# Side-chain replacements at an antibody–transposase interface

The target was a transposase sequence, possibly a single domain of the protein. Its site combined β-strands with neighbouring loops and presented a mixture of charged and nonpolar side chains.

Target sequence: MAIVLYIGGSKDGDKGVVPYGFSKTRMDTDNGPEIYVERMLDTGGRGRMRVMVLENLREDIALQHLSRHLG

Starting antibody Fv: VH: QVQLKQSGPGLVAPSQSLSITCTVSGFSLSTLAVSWVRQPPGKGLEWLGVIYSNGNADYNSALKSRLTISKDNSKSQVFLKMNSLQSEDTARYYCASFNRRTNAIEYWGQGTSVTVSA VL: DVLMTQSPLSLPVSLGDQASISCRSSQSLQYSNYPIYLEWYLQKPGQSPKLLIYKASNRFSGVPNRFSGSGSGTDFTLKISRVEAEDLGVYYCFQDFSTPYTFGGGTKLEIK

Predicted complex (target, then binder):
């Protein structure tokens, strides 16, 4: 069981438990469902980090968000 | 109250494209997800795809290569475009939105009857 | 893709009977920390579908309490305790957990 950081969308900055065997989660929001997809992102010297990124969010933007959350 | 009104052509020649517009009132499209569903005459419901409030879309796997769902939030319009229509695409096409409280599809347009004939 | 199989395809009843409609998914819809994303819809002749039950067991607003949804894992049931004339039509289950979202094939509730 892993606690992962959510990147982008309505859940940006949230942490949650990802069910074993899922790479993709549906998150209900006040604005309807949002889909997050598992990614391994390079943290620039801390190695790669497993996160859940809003579906179709560009990797460079996802890295900007991640940097802000780690900062 | 959320209301969905549909427009678009009812008769389409084979191999042509279908375009249907769904105009949403009562809520902003920046706060709603909208699905498209079709029903061939005398048959069951078939989910076609969804566009989420953030603009992302997911599609029926079998139809993905021929479908585009898009929207214009400022006009409160959601668009369905389907290419290369054949007779098996004859159906009533619905737009339908998620209820924000339940996060389930609740509000349905009146449907658009589309006939593909040679 | 998650396949949704309904049974029976046709369910003839007398008014006042109990009716039970089955829906089975090809993959589990039940996971810890997630709702069960399974809905039931009724489509009356000439009408758009109407939501009856969401998240497997919650009655939608205005739906009579003679309707109840239950089930877990891959097996789900809609029950009508006493069928009334306005309940006739075609019932669909719908999974909206995993895209592509999918409907069951439908169950027609009709008078004997």
């Amino acid at each position: 069981m892993a606690i992962v950081l959510y990147i982008g969308g309505s859940k940006d900055g949230d942490k949650g438990v990802v069910p074993y065997g899922f790479s993709k989660t549906r998150m209900d929001t006040d604005n309807g469902p949002e889909i997050y997809v598992e990614r391994m992102l390079d943290t620039g010297g801390r190695g790669r980090m497993r996160v859940m990124v809003l579906e179709n969010l560009r990797e460079d933007i996802a890295l900007q968000h991640l940097s802000r959350h780690l900062g | 109250q959320v209301q969905l009104k549909q427009s678009g052509p009812g008769l389409v020649a084979p191999s042509q494209s279908l375009s249907i517009t769904c105009t949403v009132s009562g809520f902003s499209l920046s706060t709603l997800a909208v699905s498209w569903v079709r029903q061939p005459p005398g048959k069951g419901l078939e989910w076609l795809g969804v566009i989420y409030s953030n603009g992302n879309a997911d599609y029926n796997s079998a139809l993905k290569s021929r479908l585009t769902i898009s929207k214009d939030n400022s006009k409160s319009q959601v668009f369905l475009k389907m290419n290369s229509l054949q007779s098996e695409d004859t159906a009533r096409y619905y737009c339908a939105s998620f209820n924000r409280r339940t996060n389930a599809i609740e509000y349905w347009g009146q449907g658009t009857s589309v006939t593909v004939s040679a | 893709d998650v396949l949704m199989t309904q049974s029976p395809l046709s369910l003839p009843v007398s008014l006042g009977d109990q009716a039970s409609i089955s829906c089975r998914s090809s993959q589990s819809l039940q996971y810890s920390n997630y709702p069960i994303y399974l809905e039931w819809y009724l489509q009356k002749p000439g009408q758009s579908p109407k939501l009856l039950i969401y998240k497997a067991s919650n009655r939608f607003s205005g739906v009579p309490n003679r309707f109840s949804g239950s089930g877990s894992g891959t097996d789900f049931t809609l029950k009508i305790s006493r069928v009334e004339a306005e309940d006739l039509g075609v019932y669909y289950c719908f999974q909206d957990f995993s895209t592509p979202y999918t409907f069951g094939g439908g169950t027609k509730l009709e008078i004997k």

Residues were numbered sequentially along each chain rather than by an antibody convention. Antibody residues are labelled heavy or light, and all others belong to the target. All structures and binding outcomes came from a structure prediction model, and none was measured. Each variant was built on and compared with the current lead, initially the starting design.

## The central strands

Variant 1, with light Tyr37 to Arg (CDR-L1) and light Tyr101 to Asn (CDR-L3), ranked far lower. Light Tyr37 had rested against target Arg26 and Asp28 and hydrogen-bonded to the latter, whereas light Tyr101 only grazed Arg26 and Ile35. No reliable binding geometry emerged. Although arginine could pair with Asp28, it may have been repelled by Arg26, and it lacked the aromatic ring.

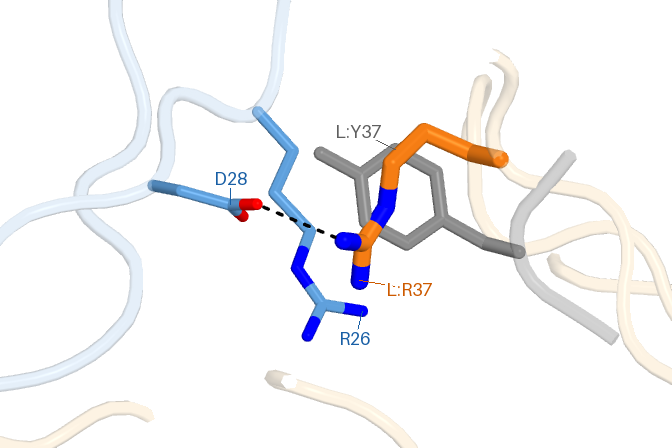
Light Tyr37 to Arg beside target Arg26 and Asp28, with the old side chain gray, the new one orange and target residues blue. Throughout, dashed lines are the polar contacts of just the one model drawn; the text follows the consensus of the predictions, so the two can differ.

Heavy Tyr52 to Leu (CDR-H2) and light Tyr101 to Arg, combined in variant 2, were predicted to be severely damaging. The heavy-chain tyrosine had covered the nonpolar target pair Pro33 and Ile35. Leucine preserved hydrophobicity there, while the new arginine brought positive charge near target Arg26. The complex was too uncertain to show whether shape or repulsion mattered.

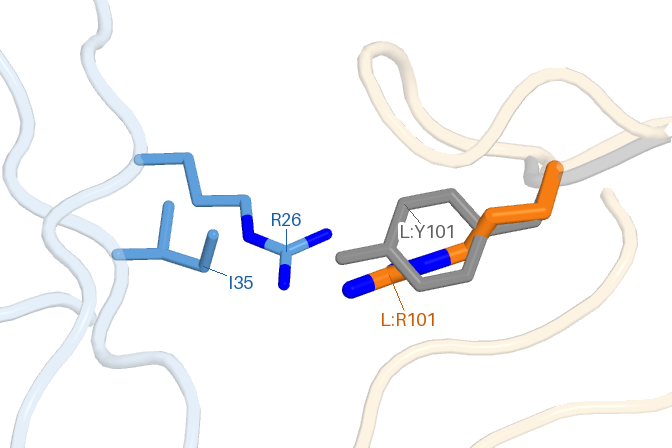
Light Tyr101 to Arg near target Arg26 and Ile35, overlaid on the earlier pose.

## The Pro19 and Phe22 surface of the target

Variant 3 paired heavy Thr31 to Ser (CDR-H1) with light Tyr34 to Phe (CDR-L1) and came out far behind in the prediction. The threonine had brushed the target's Asp30–Gly32 loop, and the tyrosine had lain against Pro19. Only a methyl and a hydroxyl were removed, yet the antibody could no longer be placed reliably. The starting contacts did not explain this.

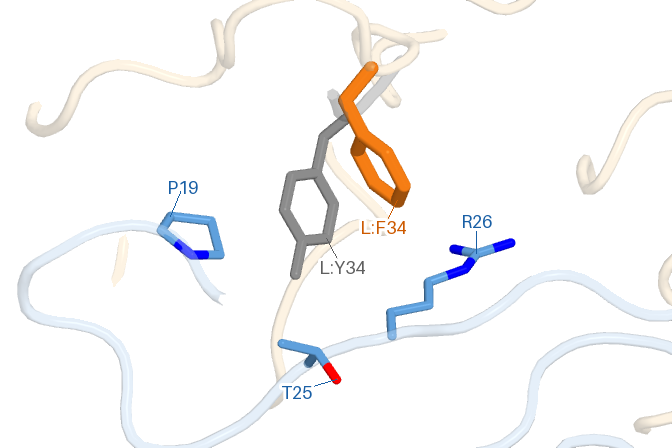
Light Tyr34 to Phe near target Pro19, Thr25 and Arg26, overlaid on the earlier pose.

In variant 4, light Ser32 to Pro and light Tyr34 to Ser, both in CDR-L1, were expected to hurt greatly. Light Ser32 had made no consistent contact, but proline restricts the backbone and might have reshaped the loop. The other replacement removed the ring that met target Pro19. No dependable complex was available to separate these effects.

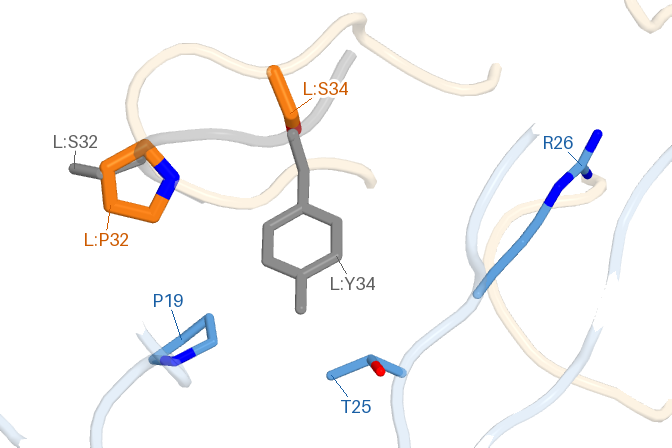
Light Ser32 to Pro and Tyr34 to Ser with target Pro19, Thr25 and Arg26, overlaid on the earlier pose.

With heavy Asn54 to Asp (CDR-H2) and light Phe97 to Tyr (CDR-L3) in variant 5, predicted affinity fell sharply. The asparagine had lain just within reach of target Glu34 and Leu54, and the phenylalanine against Phe22. The new arrangement was unresolved, but an acid near Glu34 and a hydroxyl in a nonpolar contact were both plausible costs.

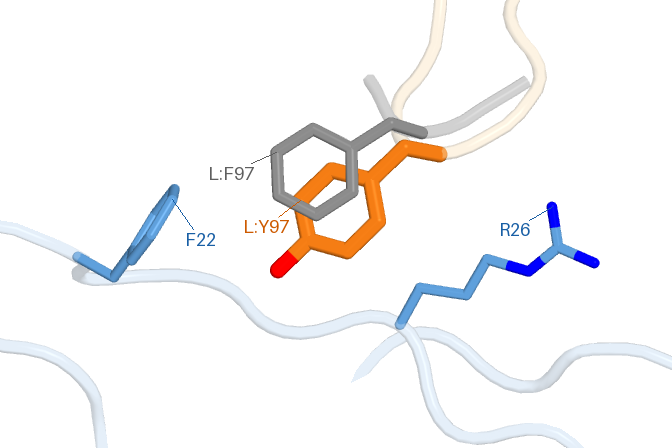
Light Phe97 to Tyr near target Phe22 and Arg26, overlaid on the earlier pose.

## The heavy-chain loops around target Asn31 to Ile35

Variant 6, with heavy Ser30 to Thr (CDR-H1) and heavy Tyr52 to Val, ranked higher and became the current lead. Threonine, like serine, only skimmed target Asn31, and valine retained the packing against Pro33 and Ile35. Elsewhere, heavy Asp58 gained contact with Ile35, and light Tyr31 formed a hydrogen bond to the target Tyr20 backbone. The compact, β-branched valine may have let the antibody settle more closely, although neither replacement was tested alone. Both were carried forward.

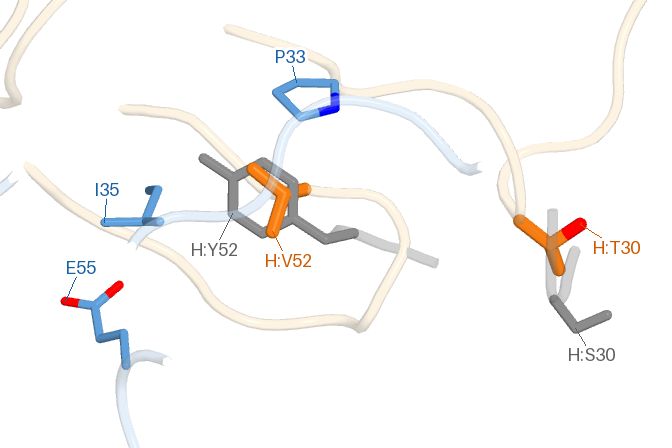
Heavy Tyr52 to Val and Ser30 to Thr with target Pro33, Ile35 and Glu55.

Heavy Ser53 to Tyr and heavy Asn54 to Phe, neighbours in CDR-H2, put variant 7 behind in the prediction. Tyrosine traded a hydrogen bond to the target Asn31 backbone for packing, while phenylalanine reached Gly9, Glu34 and Leu54. Heavy Asn56 gained a hydrogen bond to target Glu55, as did light Asn33 to the Val17 backbone. However, heavy Asn56 lost its bonds to the Glu55 backbone and target Asn56, and heavy Val52 left Pro33. The added bulk apparently displaced more useful interactions than it created.

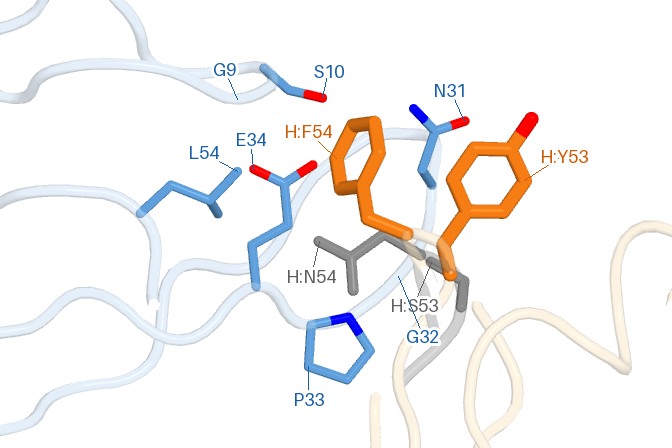
Heavy Ser53 to Tyr and Asn54 to Phe with target Gly9, Asn31, Pro33, Glu34 and Leu54.

## The charged centre and its flanks

Variant 8 introduced light Tyr37 to Trp and light Asp96 to Gln (CDR-L3), and predicted affinity fell steeply. The aspartate had held target Arg26 through a salt bridge and a hydrogen bond from its own backbone. Glutamine removed the charge, and tryptophan lacked the hydroxyl suited to target Asp28. Disturbing these adjacent polar contacts may have been why no convincing complex formed.

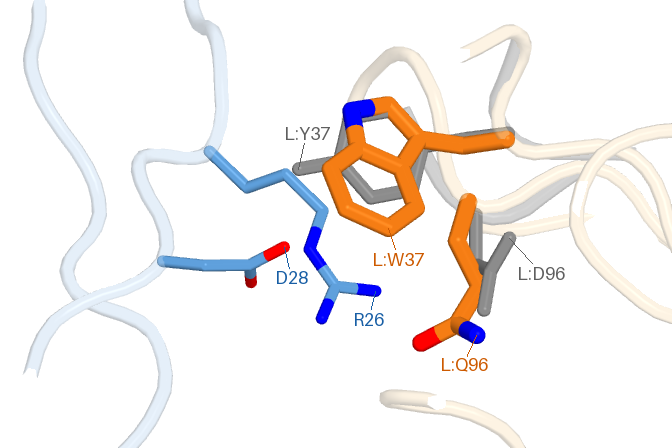
Light Tyr37 to Trp and Asp96 to Gln near target Arg26 and Asp28, overlaid on the earlier pose.

In variant 9, heavy Asp58 to Leu (CDR-H2) with light Tyr31 to Asp (CDR-L1) was predicted to be highly damaging and left the binding mode undefined. Heavy Asp58 had touched target Ile35 and sat near the like-charged Glu55, but it also formed a salt bridge with Lys24. Light Tyr31 had contacted Met1, Pro19 and Phe22 and bonded to the Tyr20 backbone. Any relief of repulsion was presumably outweighed by losing the bridge, the ring or both.

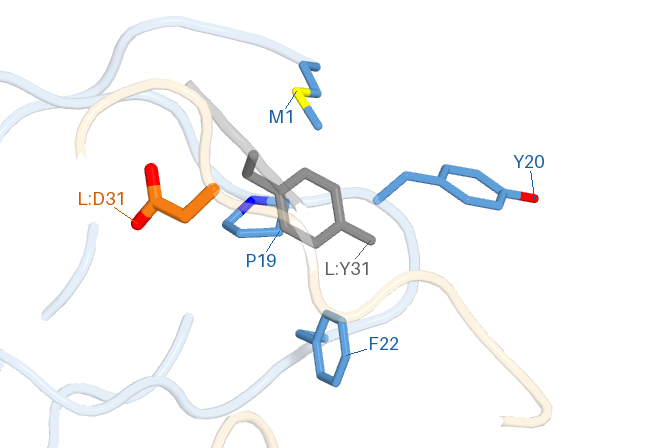
Light Tyr31 to Asp near target Met1, Pro19, Tyr20 and Phe22, overlaid on the earlier pose.

Variant 10 carried heavy Val52 to Ala and light Asn33 to Asp (CDR-L1) and ranked much lower, without a trustworthy placement. Alanine may have been too short to reach target Pro33 and Ile35 as valine had. The asparagine had only grazed Val17, but a cost from the new charge could not be excluded.

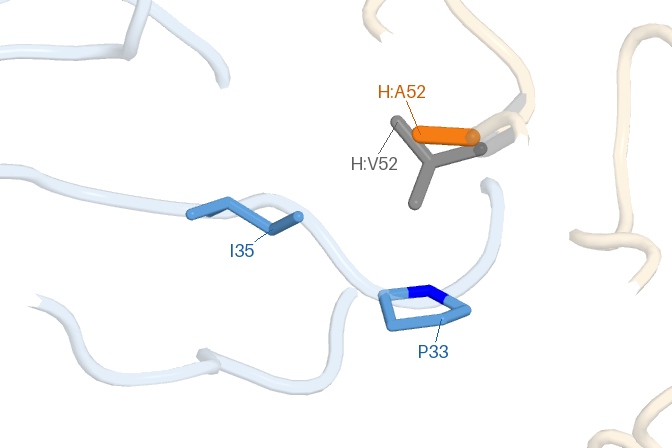
Heavy Val52 to Ala near target Pro33 and Ile35, overlaid on the earlier pose.

## The light-chain loops and adjoining heavy-chain positions

Light Phe97 to Leu and light Ser98 to Ala, both in CDR-L3, were predicted to be tolerated: variant 11 ranked about level with the current lead and was not retained. Leucine kept the packing against target Pro19 and Phe22 and the backbone-to-backbone hydrogen bond with Arg26, but lost Thr25. Alanine still met Phe22 but gave up the bond to the Lys24 backbone. Light Tyr34 exchanged its bonds to target Tyr6 and the Val17 backbone for one to the Arg26 backbone. Nonpolar coverage with intact backbone pairing therefore seemed sufficient here.

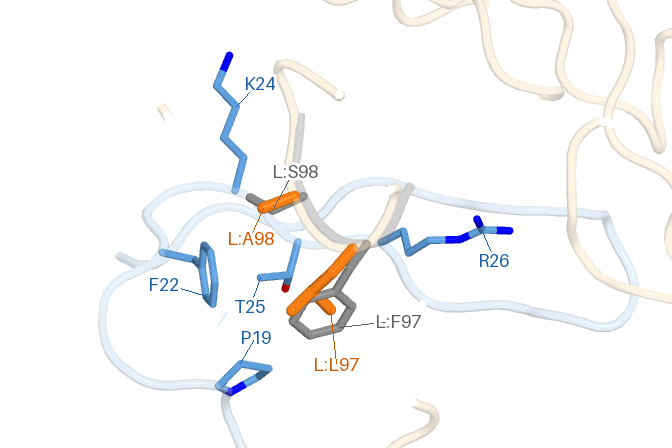
Light Phe97 to Leu and Ser98 to Ala with target Pro19, Phe22, Lys24, Thr25 and Arg26.

Variant 12 combined heavy Arg100 to Asn (CDR-H3) with light Tyr37 to His and came out far behind in the prediction. The arginine had lain against target Asp30 and bonded to its backbone. Histidine, being shorter than tyrosine, might not have maintained the contacts with Arg26 and Asp28. The uncertain structure could not distinguish these possible losses.

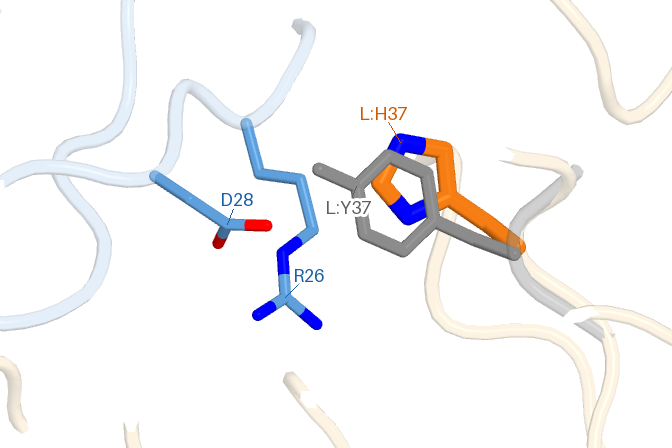
Light Tyr37 to His near target Arg26 and Asp28, overlaid on the earlier pose.

Heavy Val50 to Phe (CDR-H2) and light Tyr34 to Asp, in variant 13, were expected to hurt severely and gave no credible docking. In the current lead, light Tyr34 bonded to target Tyr6 and the Val17 backbone while covering Pro19 and Met27, roles a short acid was unlikely to fill. Phenylalanine may also have crowded Ile35, which the valine had just reached.

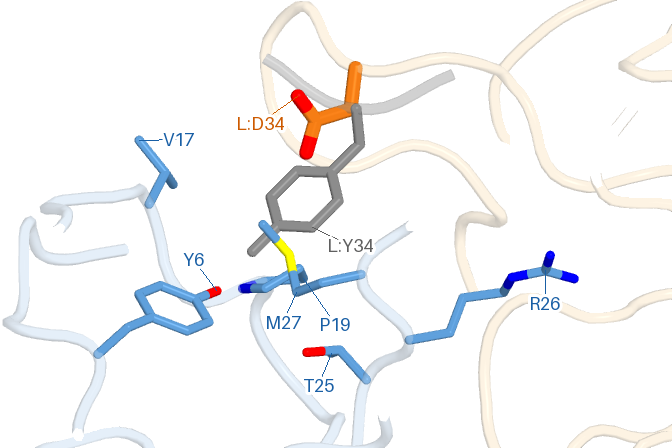
Light Tyr34 to Asp near target Tyr6, Val17, Pro19 and Met27, overlaid on the earlier pose.

Variant 14, bearing heavy Asn54 to Thr and light Gln27 to Asp (CDR-L1), ranked far lower. The asparagine had made marginal contact with target Leu54, and the glutamine had leaned on Phe22. A shorter, charged side chain probably suited that ring poorly, although threonine could also have distorted CDR-H2. The new contacts could not be assigned reliably.

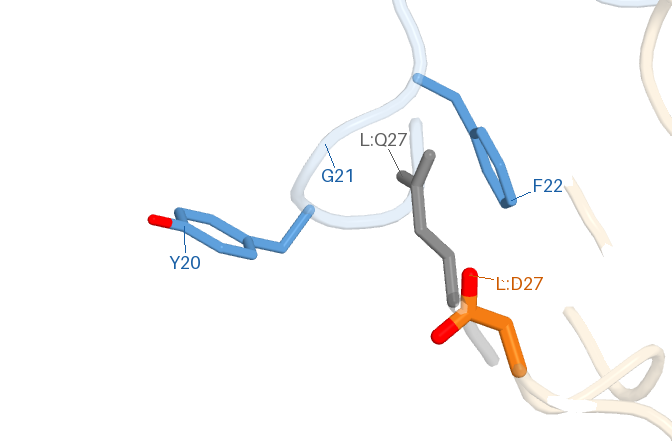
Light Gln27 to Asp with target Tyr20, Gly21 and Phe22.

Variant 15 combined heavy Arg100 to Asn with light Tyr31 to Trp and came out ahead in the prediction, so both replacements entered the current lead. Tryptophan lay against target Pro19 and Tyr20, giving up the tyrosine's contacts with Met1 and Phe22 and its bond to the Tyr20 backbone. Asparagine lost the bond to Asp30 and only brushed that loop, and heavy Asn103 lost a hydrogen bond to Asp28. The broad indole ring may have compensated, but its effect was not isolated. Because variant 12 shared the heavy-chain replacement, light Tyr37 to His now seemed the likelier cause of that earlier decline.

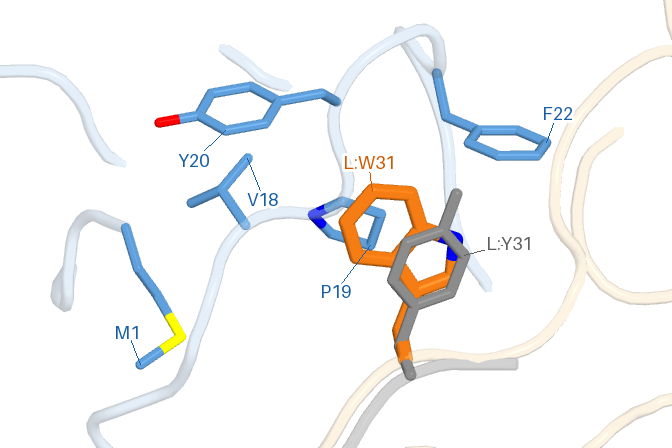
Light Tyr31 to Trp with target Met1, Val18, Pro19, Tyr20 and Phe22.

After heavy Thr30 to Ser and light Asp96 to Arg in variant 16, predicted affinity fell drastically, and no well-defined complex remained. The first replacement restored the starting residue at a glancing contact with target Asn31. The second turned the salt-bridge partner of Arg26 into a like charge and was the more probable cause.

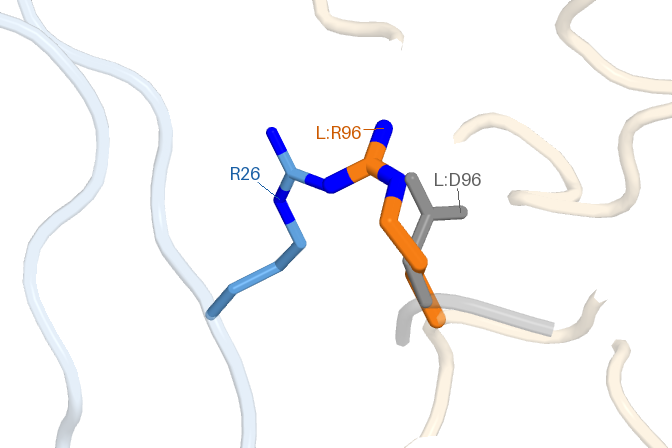
Light Asp96 to Arg near target Arg26, overlaid on the earlier pose.

Light Leu29 to Glu (CDR-L1) and light Phe97 to Trp ranked variant 17 lower. Glutamate lost the leucine's faint contact with target Phe22. Tryptophan retained Phe22 and the backbone pairing with Arg26 but no longer met Pro19 or Thr25. Nearby, light Trp31 shifted from Tyr20 to Thr25, light Tyr34 bonded to the Arg26 backbone instead of Tyr6, and light Val2 in the framework left Phe22. This rearrangement suggested that the larger ring fitted poorly, though the added charge may have contributed.

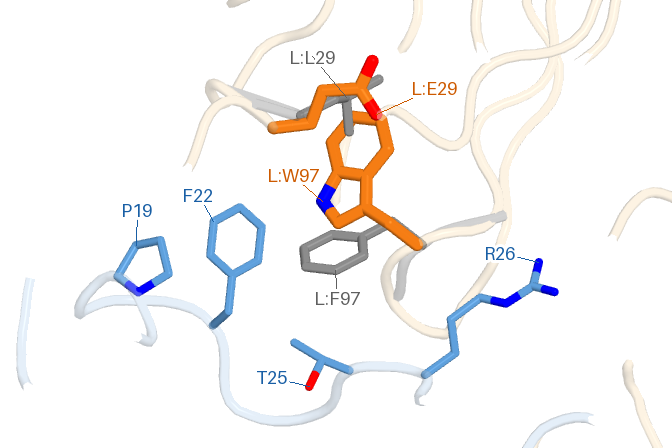
Light Phe97 to Trp and Leu29 to Glu with target Pro19, Phe22, Thr25 and Arg26.

## The Glu55 and Asn56 loop of the target

In variant 18, heavy Asn56 to Gln (CDR-H2) and heavy Phe98 to His (CDR-H3) were predicted to be strongly damaging. Heavy Asn56 had bonded to the target Glu55 backbone and to target Asn56, and an extra methylene could have misaligned its amide. The phenylalanine scarcely reached Arg26 but might have supported its own loop. The modelled complex was too doubtful to test either explanation.

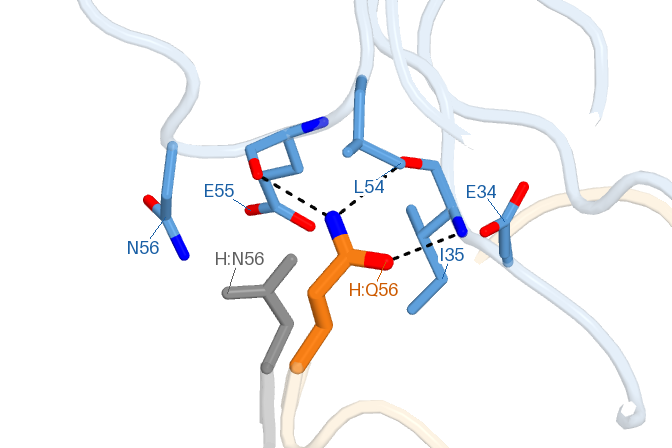
Heavy Asn56 to Gln with target Glu34, Ile35, Leu54, Glu55 and Asn56.

## The interface as a whole

Variant 15 was the best design overall and ranked far higher than the start, with a moderately confident predicted interface. It carried heavy Ser30 to Thr, heavy Tyr52 to Val, heavy Arg100 to Asn and light Tyr31 to Trp.

Final sequence: VH: QVQLKQSGPGLVAPSQSLSITCTVSGFSLTTLAVSWVRQPPGKGLEWLGVIVSNGNADYNSALKSRLTISKDNSKSQVFLKMNSLQSEDTARYYCASFNNRTNAIEYWGQGTSVTVSA VL: DVLMTQSPLSLPVSLGDQASISCRSSQSLQWSNYPIYLEWYLQKPGQSPKLLIYKASNRFSGVPNRFSGSGSGTDFTLKISRVEAEDLGVYYCFQDFSTPYTFGGGTKLEIK

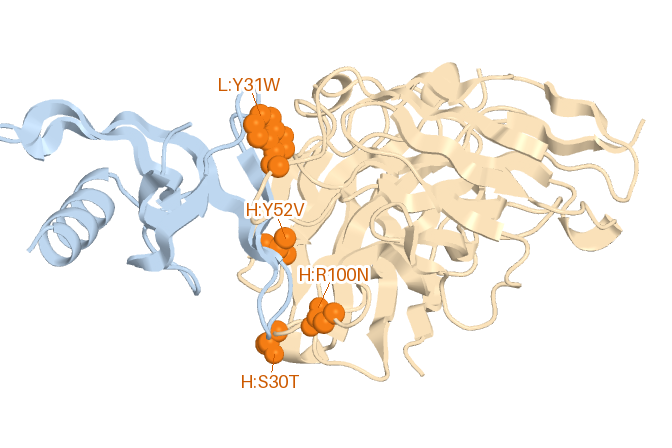
The final complex, with the target pale blue, the antibody pale orange and side chains differing from the start as orange spheres.

Because replacements came in pairs, preferences at single positions remained inferences. At the centre, the predictions favored an acid at light 96 opposite target Arg26 and a tyrosine at light 37 spanning Arg26 and Asp28. Around target Pro19 to Phe22, they favored tryptophan at light 31, tyrosine at light 34, glutamine at light 27, and phenylalanine or leucine at light 97 beside a small residue at light 98.

On the heavy chain, they favored a compact valine at 52 against target Ile35, short hydrogen-bonding side chains at 53 and 56, and aspartate at 58 near Lys24. Every variant that altered heavy Asn54 ranked lower. The features to avoid, by these predictions, were positive charge near target Arg26, acids against the Pro19 and Phe22 surface, and extra bulk in CDR-H2 or at light 97.